# Minibinder replacements against H/ACA ribonucleoprotein complex subunit 2

The binder covered a mostly helical surface of H/ACA ribonucleoprotein complex subunit 2 from Hepatospora eriocheir, where nonpolar side chains lay among polar and charged ones. All structures and binding outcomes here came from computation, not from experiment.

Target sequence: MAFQSSYSKERQLLSPQNQQKLYELISQLKRSRNIKIGYNETTKSINKGTAILVVLADDCDPKCLTEAVACNCENVGKEYRYVSSKSALAKACNLSNNVISCAIFCEKEYDNSKIIQSLSKTLK

Starting binder, 64 residues: DELEEIKEILHQLMQAVVDVIHQFIEESGGGDSPVTKRMIRIARRMYRLLIFLKRLVEREEAQQ

Predicted starting complex, target first:
């Protein structure tokens, strides 16, 4: 059942509880400058290979924007997750305008394990 | 081989179509004009065709 398993995995939203935990982590990462925000910056981070996790808003319109980012992630083997609301994601980033995508990254490799550990707790 | 080249070309085309859509939205201040909405609708159809072709290529690859 590889088709069903892959399809289900790709479509599953984070639970509301895990979304809230992720928003709190994103707020911290924004302060430490470990997050790139917006379609262009997310795409660049994926292409550079610096993205650790990509977060996409499931209510993006047109949806092809976030679908393209997801395909790019799959093509290079990057992890991504959906959250329900582009406005909630914007609030986590301390921005007034909607955010359809963002990329969590670390410029210093020795800090990666701390970020990865926090993400593991959040994303389970 | 040929299937891997086709997959890469499809990926690049899909990315290019979405970049154009995003650029149209930014330049039009949110994509509210009727002309901009029509262009985005056409580009979305092109993107859907590219997704279909990509999945067809992946199915052919799995049969090898």
């Amino acid at each position: 059942m590889a088709f069903q398993s892959s399809y289900s995995k790709e479509r599953q939203l984070l639970s509301p509880q895990n979304q809230q935990k992720l928003y709190e982590l994103i707020s911290q990462l924004k302060r430490s400058r470990n997050i790139k925000i917006g379609y262009n910056e997310t795409t660049k981070s994926i292409n550079k290979g610096t993205a650790i996790l990509v977060v996409l808003a499931d209510d993006c319109d047109p949806k092809c924007l976030t679908e393209a980012v997801a395909c790019n992630c799959e093509n290079v083997g990057k992890e991504y997750r959906y959250v329900s609301s582009k406005s909630a994601l914007a609030k986590a980033c301390n921005l007034s305008n909607n955010v359809i995508s963002c990329a969590i990254f670390c410029e210093k490799e020795y800090d990666n394990s701390k970020i990865i550990q926090s993400l593991s707790k959040t994303l389970k | 081989d040929e299937l891997e080249e086709i997959k890469e070309i499809l990926h690049q085309l899909m990315q290019a179509v979405v970049d154009v859509i995003h650029q149209f939205i930014e330049e039009s201040g949110g994509g509210d004009s009727p002309v901009t909405k029509r262009m985005i609708r056409i580009a979305r159809r092109m993107y859907r065709l590219l997704i279909f072709l990509k999945r067809l290529v992946e199915r052919e690859e799995a049969q090898q």

In the starting model, Q15 and D19 of the binder's first helix hydrogen-bonded to target Y39. On the same helix, V18 rested against target Y39, L65 and A68, H22 against Y39 and L65, I21 against C64, and I25 against the loop residue P62. On the second helix, R44 met target P62 and C64, and Y47 met C64 and A68.

Each candidate carried replacements in the binder and was compared with the parent sequence, meaning the best design up to that point.

## E8Q and V18I

With E8Q and V18I, computed binding went down. E8 had made no steady contact, whereas V18 had sat against target Y39, L65 and A68. Isoleucine's extra carbon may have crowded that spot, but the candidate could not be placed reliably on the target, and the parent sequence stayed.

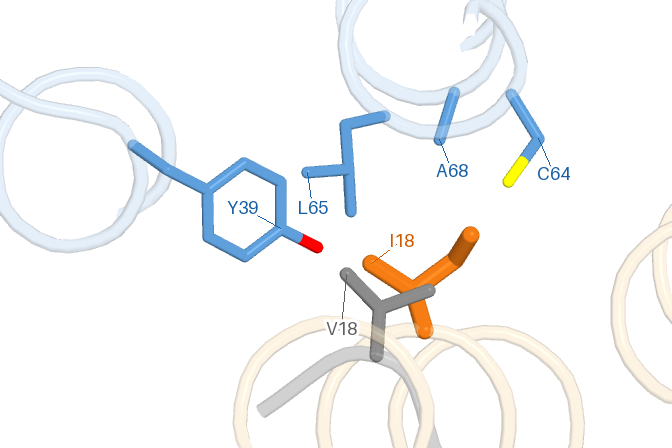
V18I beside target Y39, C64, L65 and A68, with the old side chain in gray, the new one in orange and target residues in blue. The close-ups each come from a single predicted structure, whose polar contacts are dashed; some don't hold up in repeat predictions, and the text doesn't count them.

## D19P and R48D

D19P with R48D gave a predicted loss and was dropped. Proline could not supply D19's side-chain hydrogen bond to target Y39, and it tends to disrupt helices. R48 had no stable partner in the starting model. The candidate's binding mode was uncertain, leaving either replacement a possible cause.

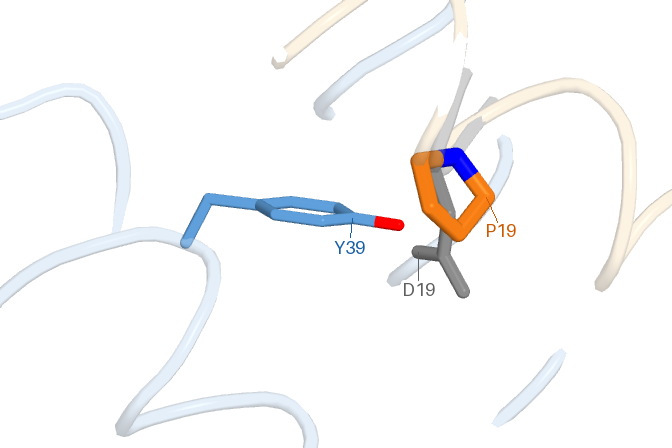
D19P beside target Y39.

## Q15F and R55N

Q15F and R55N left computed binding about the same. Phenylalanine lacked the amide through which Q15 had bonded to target Y39, while R55 had held no steady contact. No dependable model of the complex emerged to explain the tie, and neither replacement was kept.

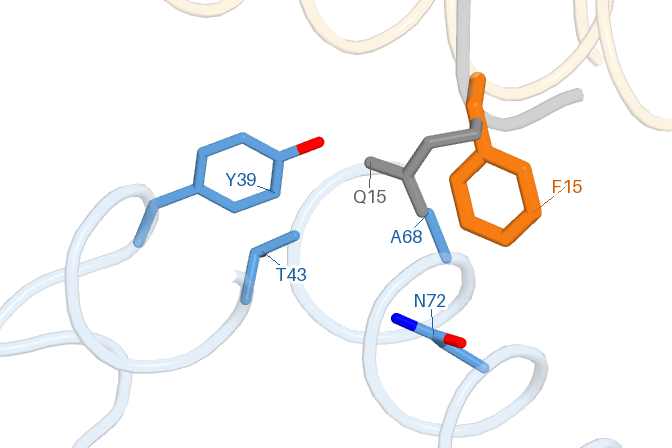
Q15F with target Y39, T43, A68 and N72.

## H11F and R44N

Computed binding went up with H11F and R44N. H11 had only grazed target N72 and N75, but phenylalanine lay against both and against C71, plausibly because its larger, nonpolar ring covered that helix better. The shorter N44 gave up R44's contact with target P62 and only brushed C64.

Elsewhere, binder Q15 gained a hydrogen bond to the backbone of target A68, and V18 reached target C64. The pair became the parent sequence, although their separate contributions were unknown.

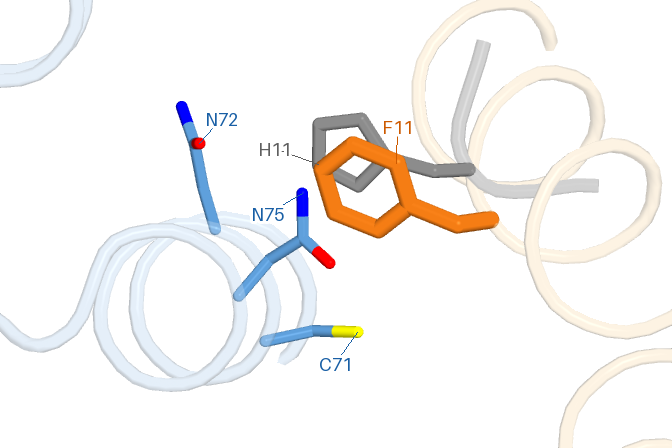
H11F with target C71, N72 and N75.

## R55K and E58N

The combination of R55K and E58N made no appreciable difference to computed binding. Lysine lost the contact that R55 had with target Y7 in the parent sequence, suggesting that it mattered little. Position 58 had no lasting contact in either form. The candidate was set aside.

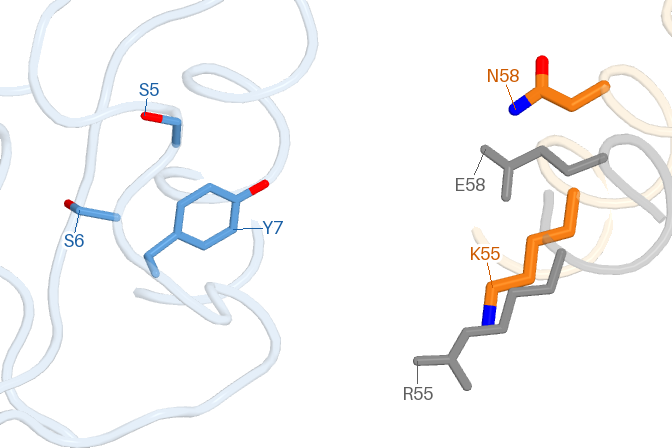
R55K and E58N with target S5, S6 and Y7.

## I25T and R48L

A large predicted loss followed I25T and R48L. Threonine offered less nonpolar surface where I25 had met target P62, and leucine could not form the salt bridge that R48 now made with target E67. Without a trustworthy placement, the two effects could not be separated. Both replacements were discarded.

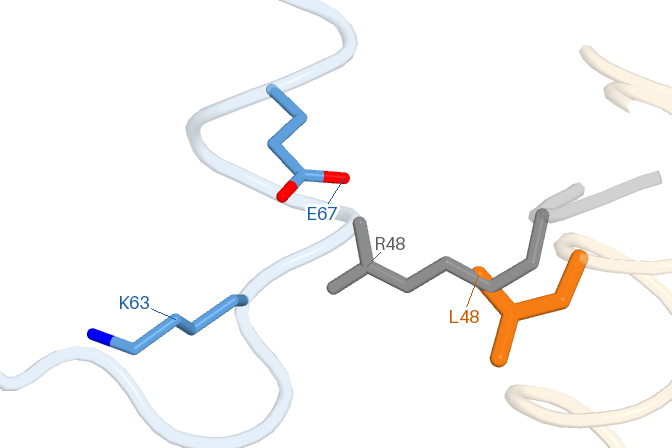
R48L with target K63 and E67.

## V18A and R48Q

V18A and R48Q produced a large predicted gain. Valine had touched target Y39, C64, L65 and A68, while alanine kept only Y39 and L65. The binder shifted, adding a backbone hydrogen bond from its D19 to target Y39 and bringing its N44 against target P62. The smaller side chain at 18 may have let the helix settle more favorably.

Q48 made no steady contact, so the salt bridge to target E67 was apparently dispensable here. Both replacements entered the parent sequence.

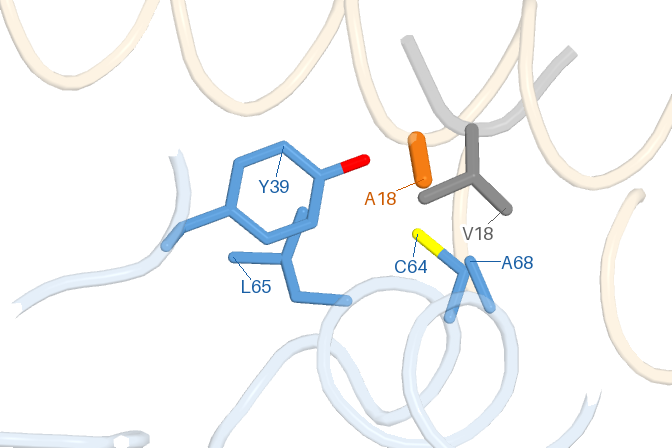
V18A with target Y39, C64, L65 and A68.

## M14R, D19W and H22F

Together, M14R, D19W and H22F sent computed binding down, and the binder took a different pose. R14 kept methionine's contact with target C71 and added a salt bridge to E74. F22 stayed on target Y39 but traded L65 for T43. W19 lost the backbone and side-chain hydrogen bonds to target Y39, which may have outweighed the new salt bridge. The parent sequence was retained.

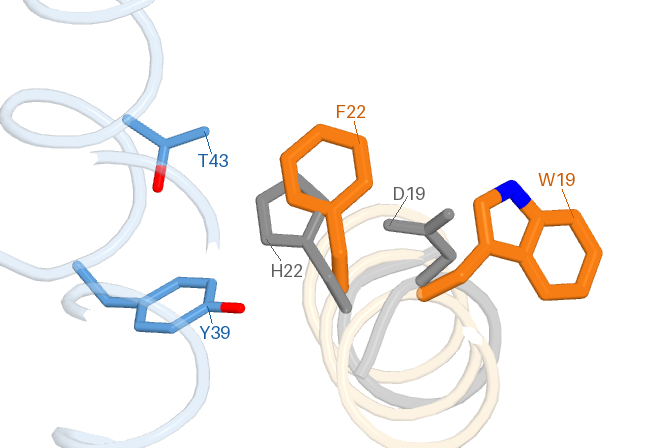
H22F and D19W with target Y39 and T43, the old binder laid onto the new pose.

## A18L and A43I

Computed binding fell sharply with A18L and A43I, which were not kept. A18 had fitted against target Y39 and L65, and A43 had lightly touched target C64. Bulkier side chains at either site could have held the helices away from the surface, though no reliable complex was obtained to confirm this.

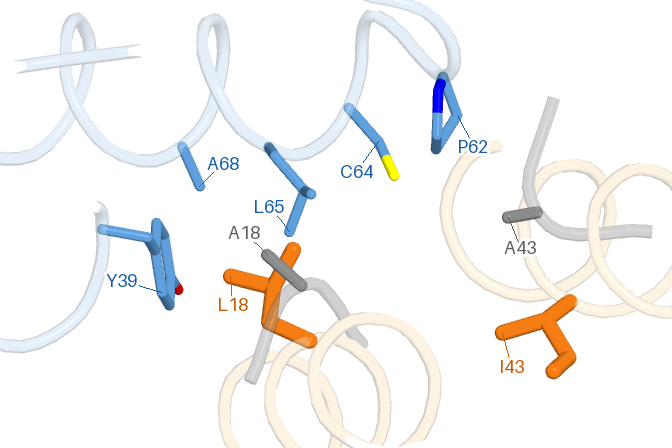
A18L and A43I with target Y39, P62, C64, L65 and A68.

## E4K and A18K

E4K with A18K brought a large predicted loss. E4 had no regular partner on the target, whereas lysine at 18 put a long, charged side chain where a methyl group had met target Y39 and L65. That made A18K the likelier cause, although the candidate's placement was unresolved. It was dropped.

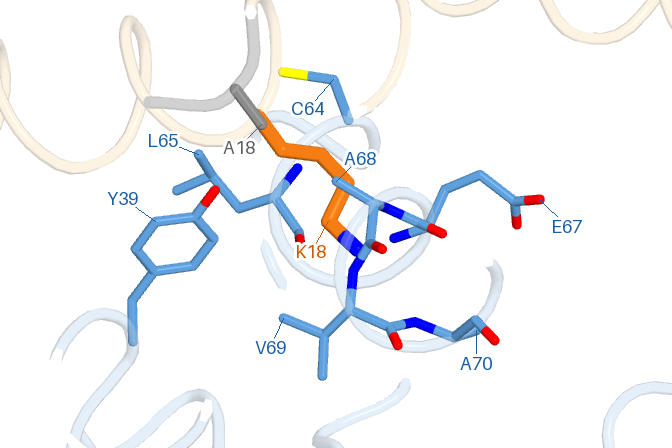
A18K near target Y39, C64, L65 and A68, the variant laid onto the earlier design's pose.

## K7E and A18Q

For K7E and A18Q, computed binding went down steeply, and the parent sequence stood. K7 had not engaged the target steadily. Glutamine at 18 was uncharged but still much larger than alanine, hinting at limited room beside target Y39 and L65. The modelled pose was too uncertain to show a clash.

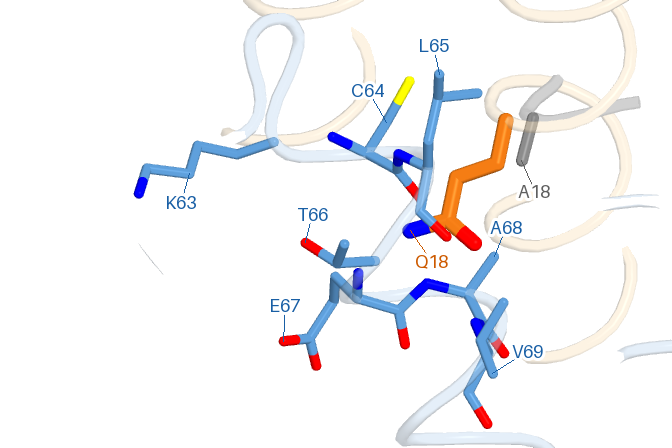
A18Q near target C64, L65, E67 and A68, the variant laid onto the earlier design's pose.

## I21N and Y47F

I21N and Y47F left computed binding essentially level and were not adopted. N21 still touched target C64, and F47, lacking tyrosine's hydroxyl, added target A68 to its contacts with C64 and E67. Binder Q48 and R55 gained hydrogen bonds to target E67 and S5, respectively, while A18 left target Y39 and N44 left target P62. These changes may have offset one another.

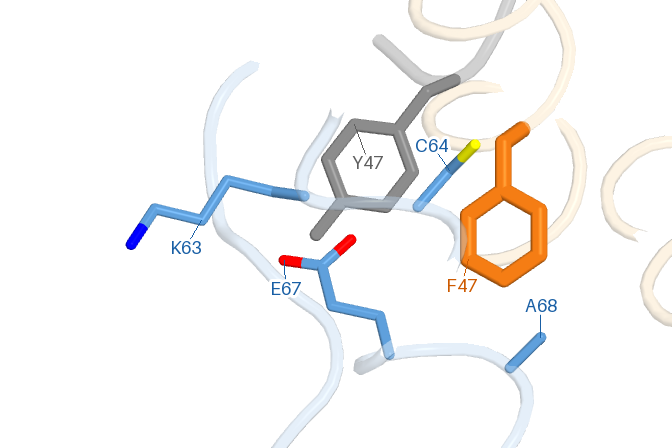
Y47F with target K63, C64, E67 and A68.

## A43Y and N44I

The predicted loss from A43Y and N44I was large. In the parent sequence, N44 touched target P62 and hydrogen-bonded to D61 and the backbone of K63, bonds that an isoleucine side chain could not make. Tyrosine also added bulk where A43 had skimmed target C64. Either could explain the result, as no convincing pose was found, and neither was retained.

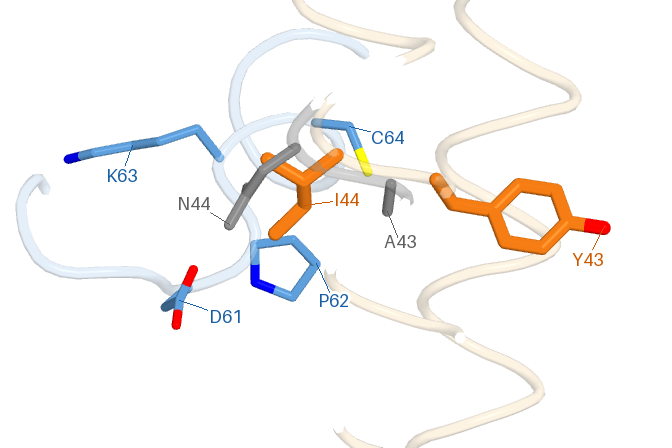
N44I and A43Y with target D61, P62, K63 and C64, the variant laid onto the earlier design's pose.

## A18P, N44W and I51V

A18P, N44W and I51V drove computed binding far down. Proline risked distorting the first helix beside target Y39 and L65, tryptophan replaced a small hydrogen-bonding group near target D61 and K63, and valine shortened a side chain that had reached target E67. The candidate lacked a credible placement and was discarded.

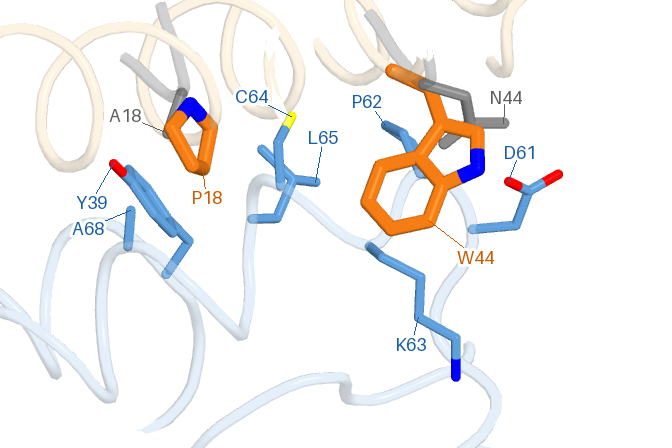
N44W and A18P near target Y39, D61, P62, K63 and L65, the variant laid onto the earlier design's pose.

## E4R and A18L

Pairing E4R with A18L resulted in a large predicted loss and no well-defined complex, so the parent sequence remained. E4 had made no steady contact. Leucine at 18 had now fared badly with two different partners, strengthening the inference that even a nonpolar side chain could be too big beside target Y39 and L65.

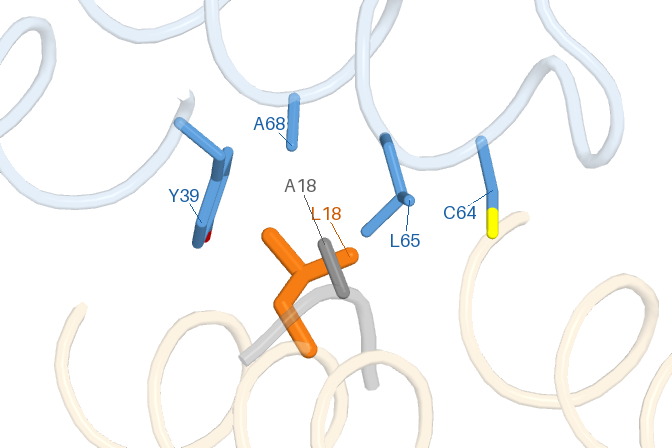
A18L with target Y39, C64, L65 and A68.

## F11L and Y47Q

Computed binding held roughly steady with F11L and Y47Q. Leucine kept target C71 and N75 but lost N72. Glutamine gave up tyrosine's contact with target E67, stayed against C64 and hydrogen-bonded to its backbone, as did binder N44. Meanwhile, binder D19 lost its backbone bond to target Y39, and I21 lost its hold on target C64.

Aromatic rings thus seemed not to be essential at 11 and 47. The candidate was not carried forward.

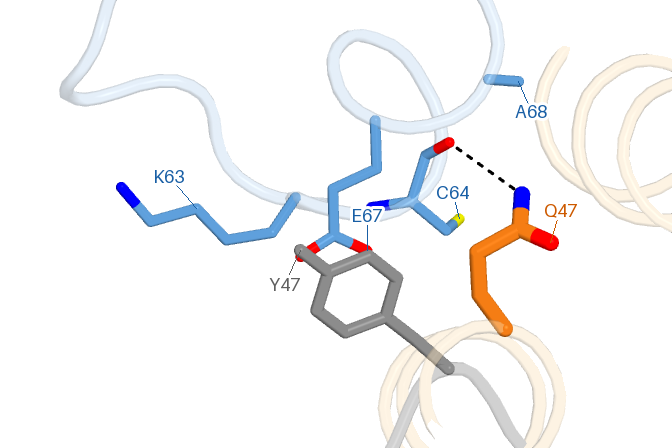
Y47Q with target K63, C64, E67 and A68.

## Y47F and L49V

Y47F and L49V yielded a predicted gain and joined the parent sequence. F47 added target A68 to C64 and E67, and V49 met target F3, where leucine had made no steady contact. Binder I51 reached target S5, K54 reached target C71, and N44 bonded to the backbone of target C64. Binder I21 loosened from target C64, and N44 left target P62.

The added nonpolar contacts may have helped. However, Y47F had been neutral alongside I21N, so it could not be credited alone.

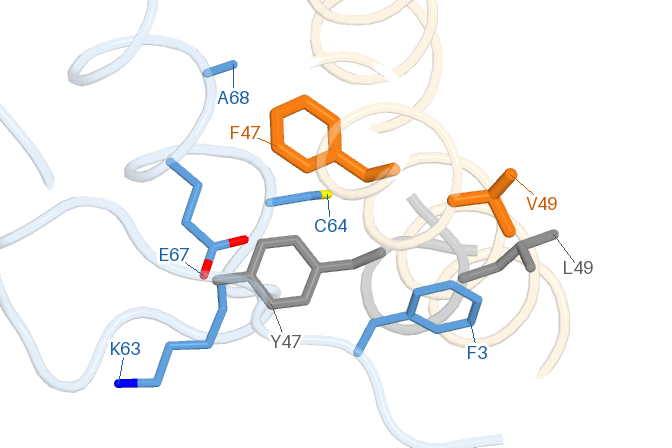
Y47F and L49V with target F3, K63, C64, E67 and A68.

## M14K, I21D and I51L

With M14K, I21D and I51L, computed binding dropped heavily. M14 had lain against target C71, I21 had brushed target C64 and L65, and I51 had touched target S5. New charges beside nonpolar target residues may have been costly, but the pose was too doubtful to assign a cause. None of the replacements was kept.

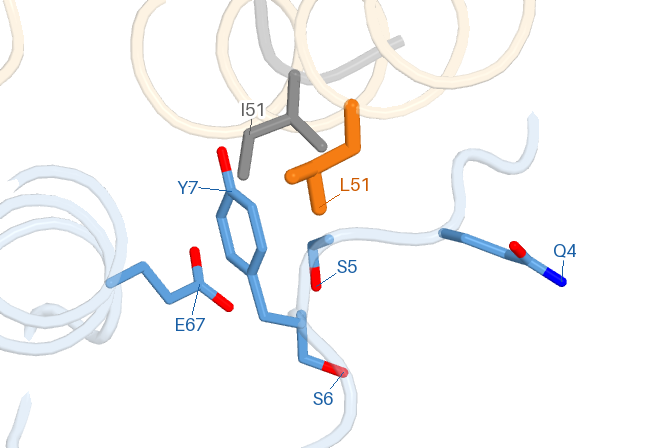
I51L near target S5, S6, Y7 and E67, the variant laid onto the earlier design's pose.

## A43G, N44D and R55Y

Computed binding rose with A43G, N44D and R55Y, and all were kept. D44 preserved asparagine's hydrogen bond to the backbone of target C64 and also nestled against P62 and C64, while binder I21 regained target C64. Position 43 had no steady contact before or after, and Y55 lost arginine's bond to the backbone of target S6.

A closer fit around target C64 may have helped, but D44 also sat near the like charge of target E67, so the contacts explained the result only partly.

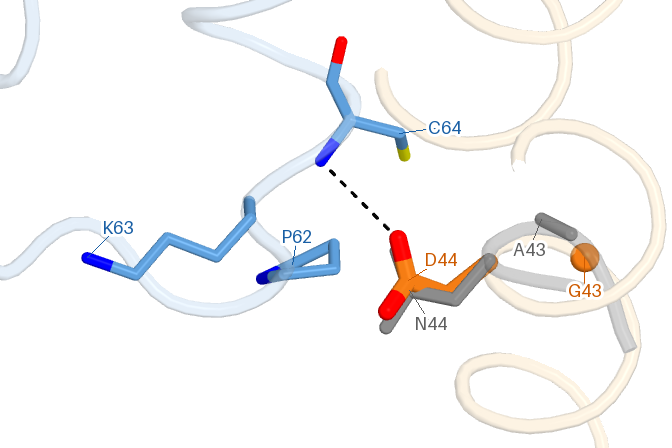
N44D and A43G with target P62, K63 and C64.

## The resulting design

That candidate was the best overall, with a confidently modelled interface and a large predicted gain over the start. It carried H11F, V18A, A43G, R44D, Y47F, R48Q, L49V and R55Y.

Final binder: DELEEIKEILFQLMQAVADVIHQFIEESGGGDSPVTKRMIRIGDRMFQVLIFLKYLVEREEAQQ

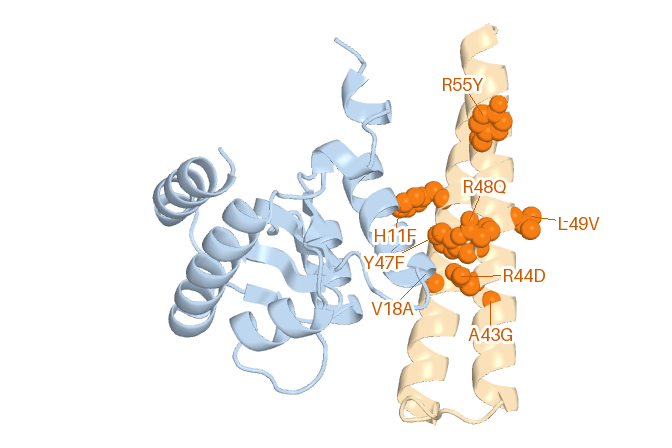
The whole final complex, with the target in pale blue, the binder in pale orange and side chains that differ from the start as orange spheres.

## What the predictions favored

On the binder's first helix, the predictions favored nonpolar side chains at 11 and 14 over target C71, with F11 also covering target N72 and N75. Polar Q15 and D19 supplied hydrogen bonds to the target's A68 backbone and Y39, respectively. H22 covered target Y39 and L65, I21 met target C64 and L65, and I25 met target P62. Position 18 did best as alanine, although it was not among the final model's main contacts.

On the second helix, the predictions favored a short hydrogen-bonding residue, asparagine or aspartate, at 44 beside target P62 and C64. Binder I40 also touched target P62, and F47 covered target C64, E67 and A68. A salt bridge from binder position 48 was not required.

The features to avoid were larger side chains at 18 and 43, bulky nonpolar ones at 44, proline in the first helix, and loss of the hydrogen bonds from D19 to target Y39. Because replacements always came in groups, each of these preferences remained an inference from the computed results.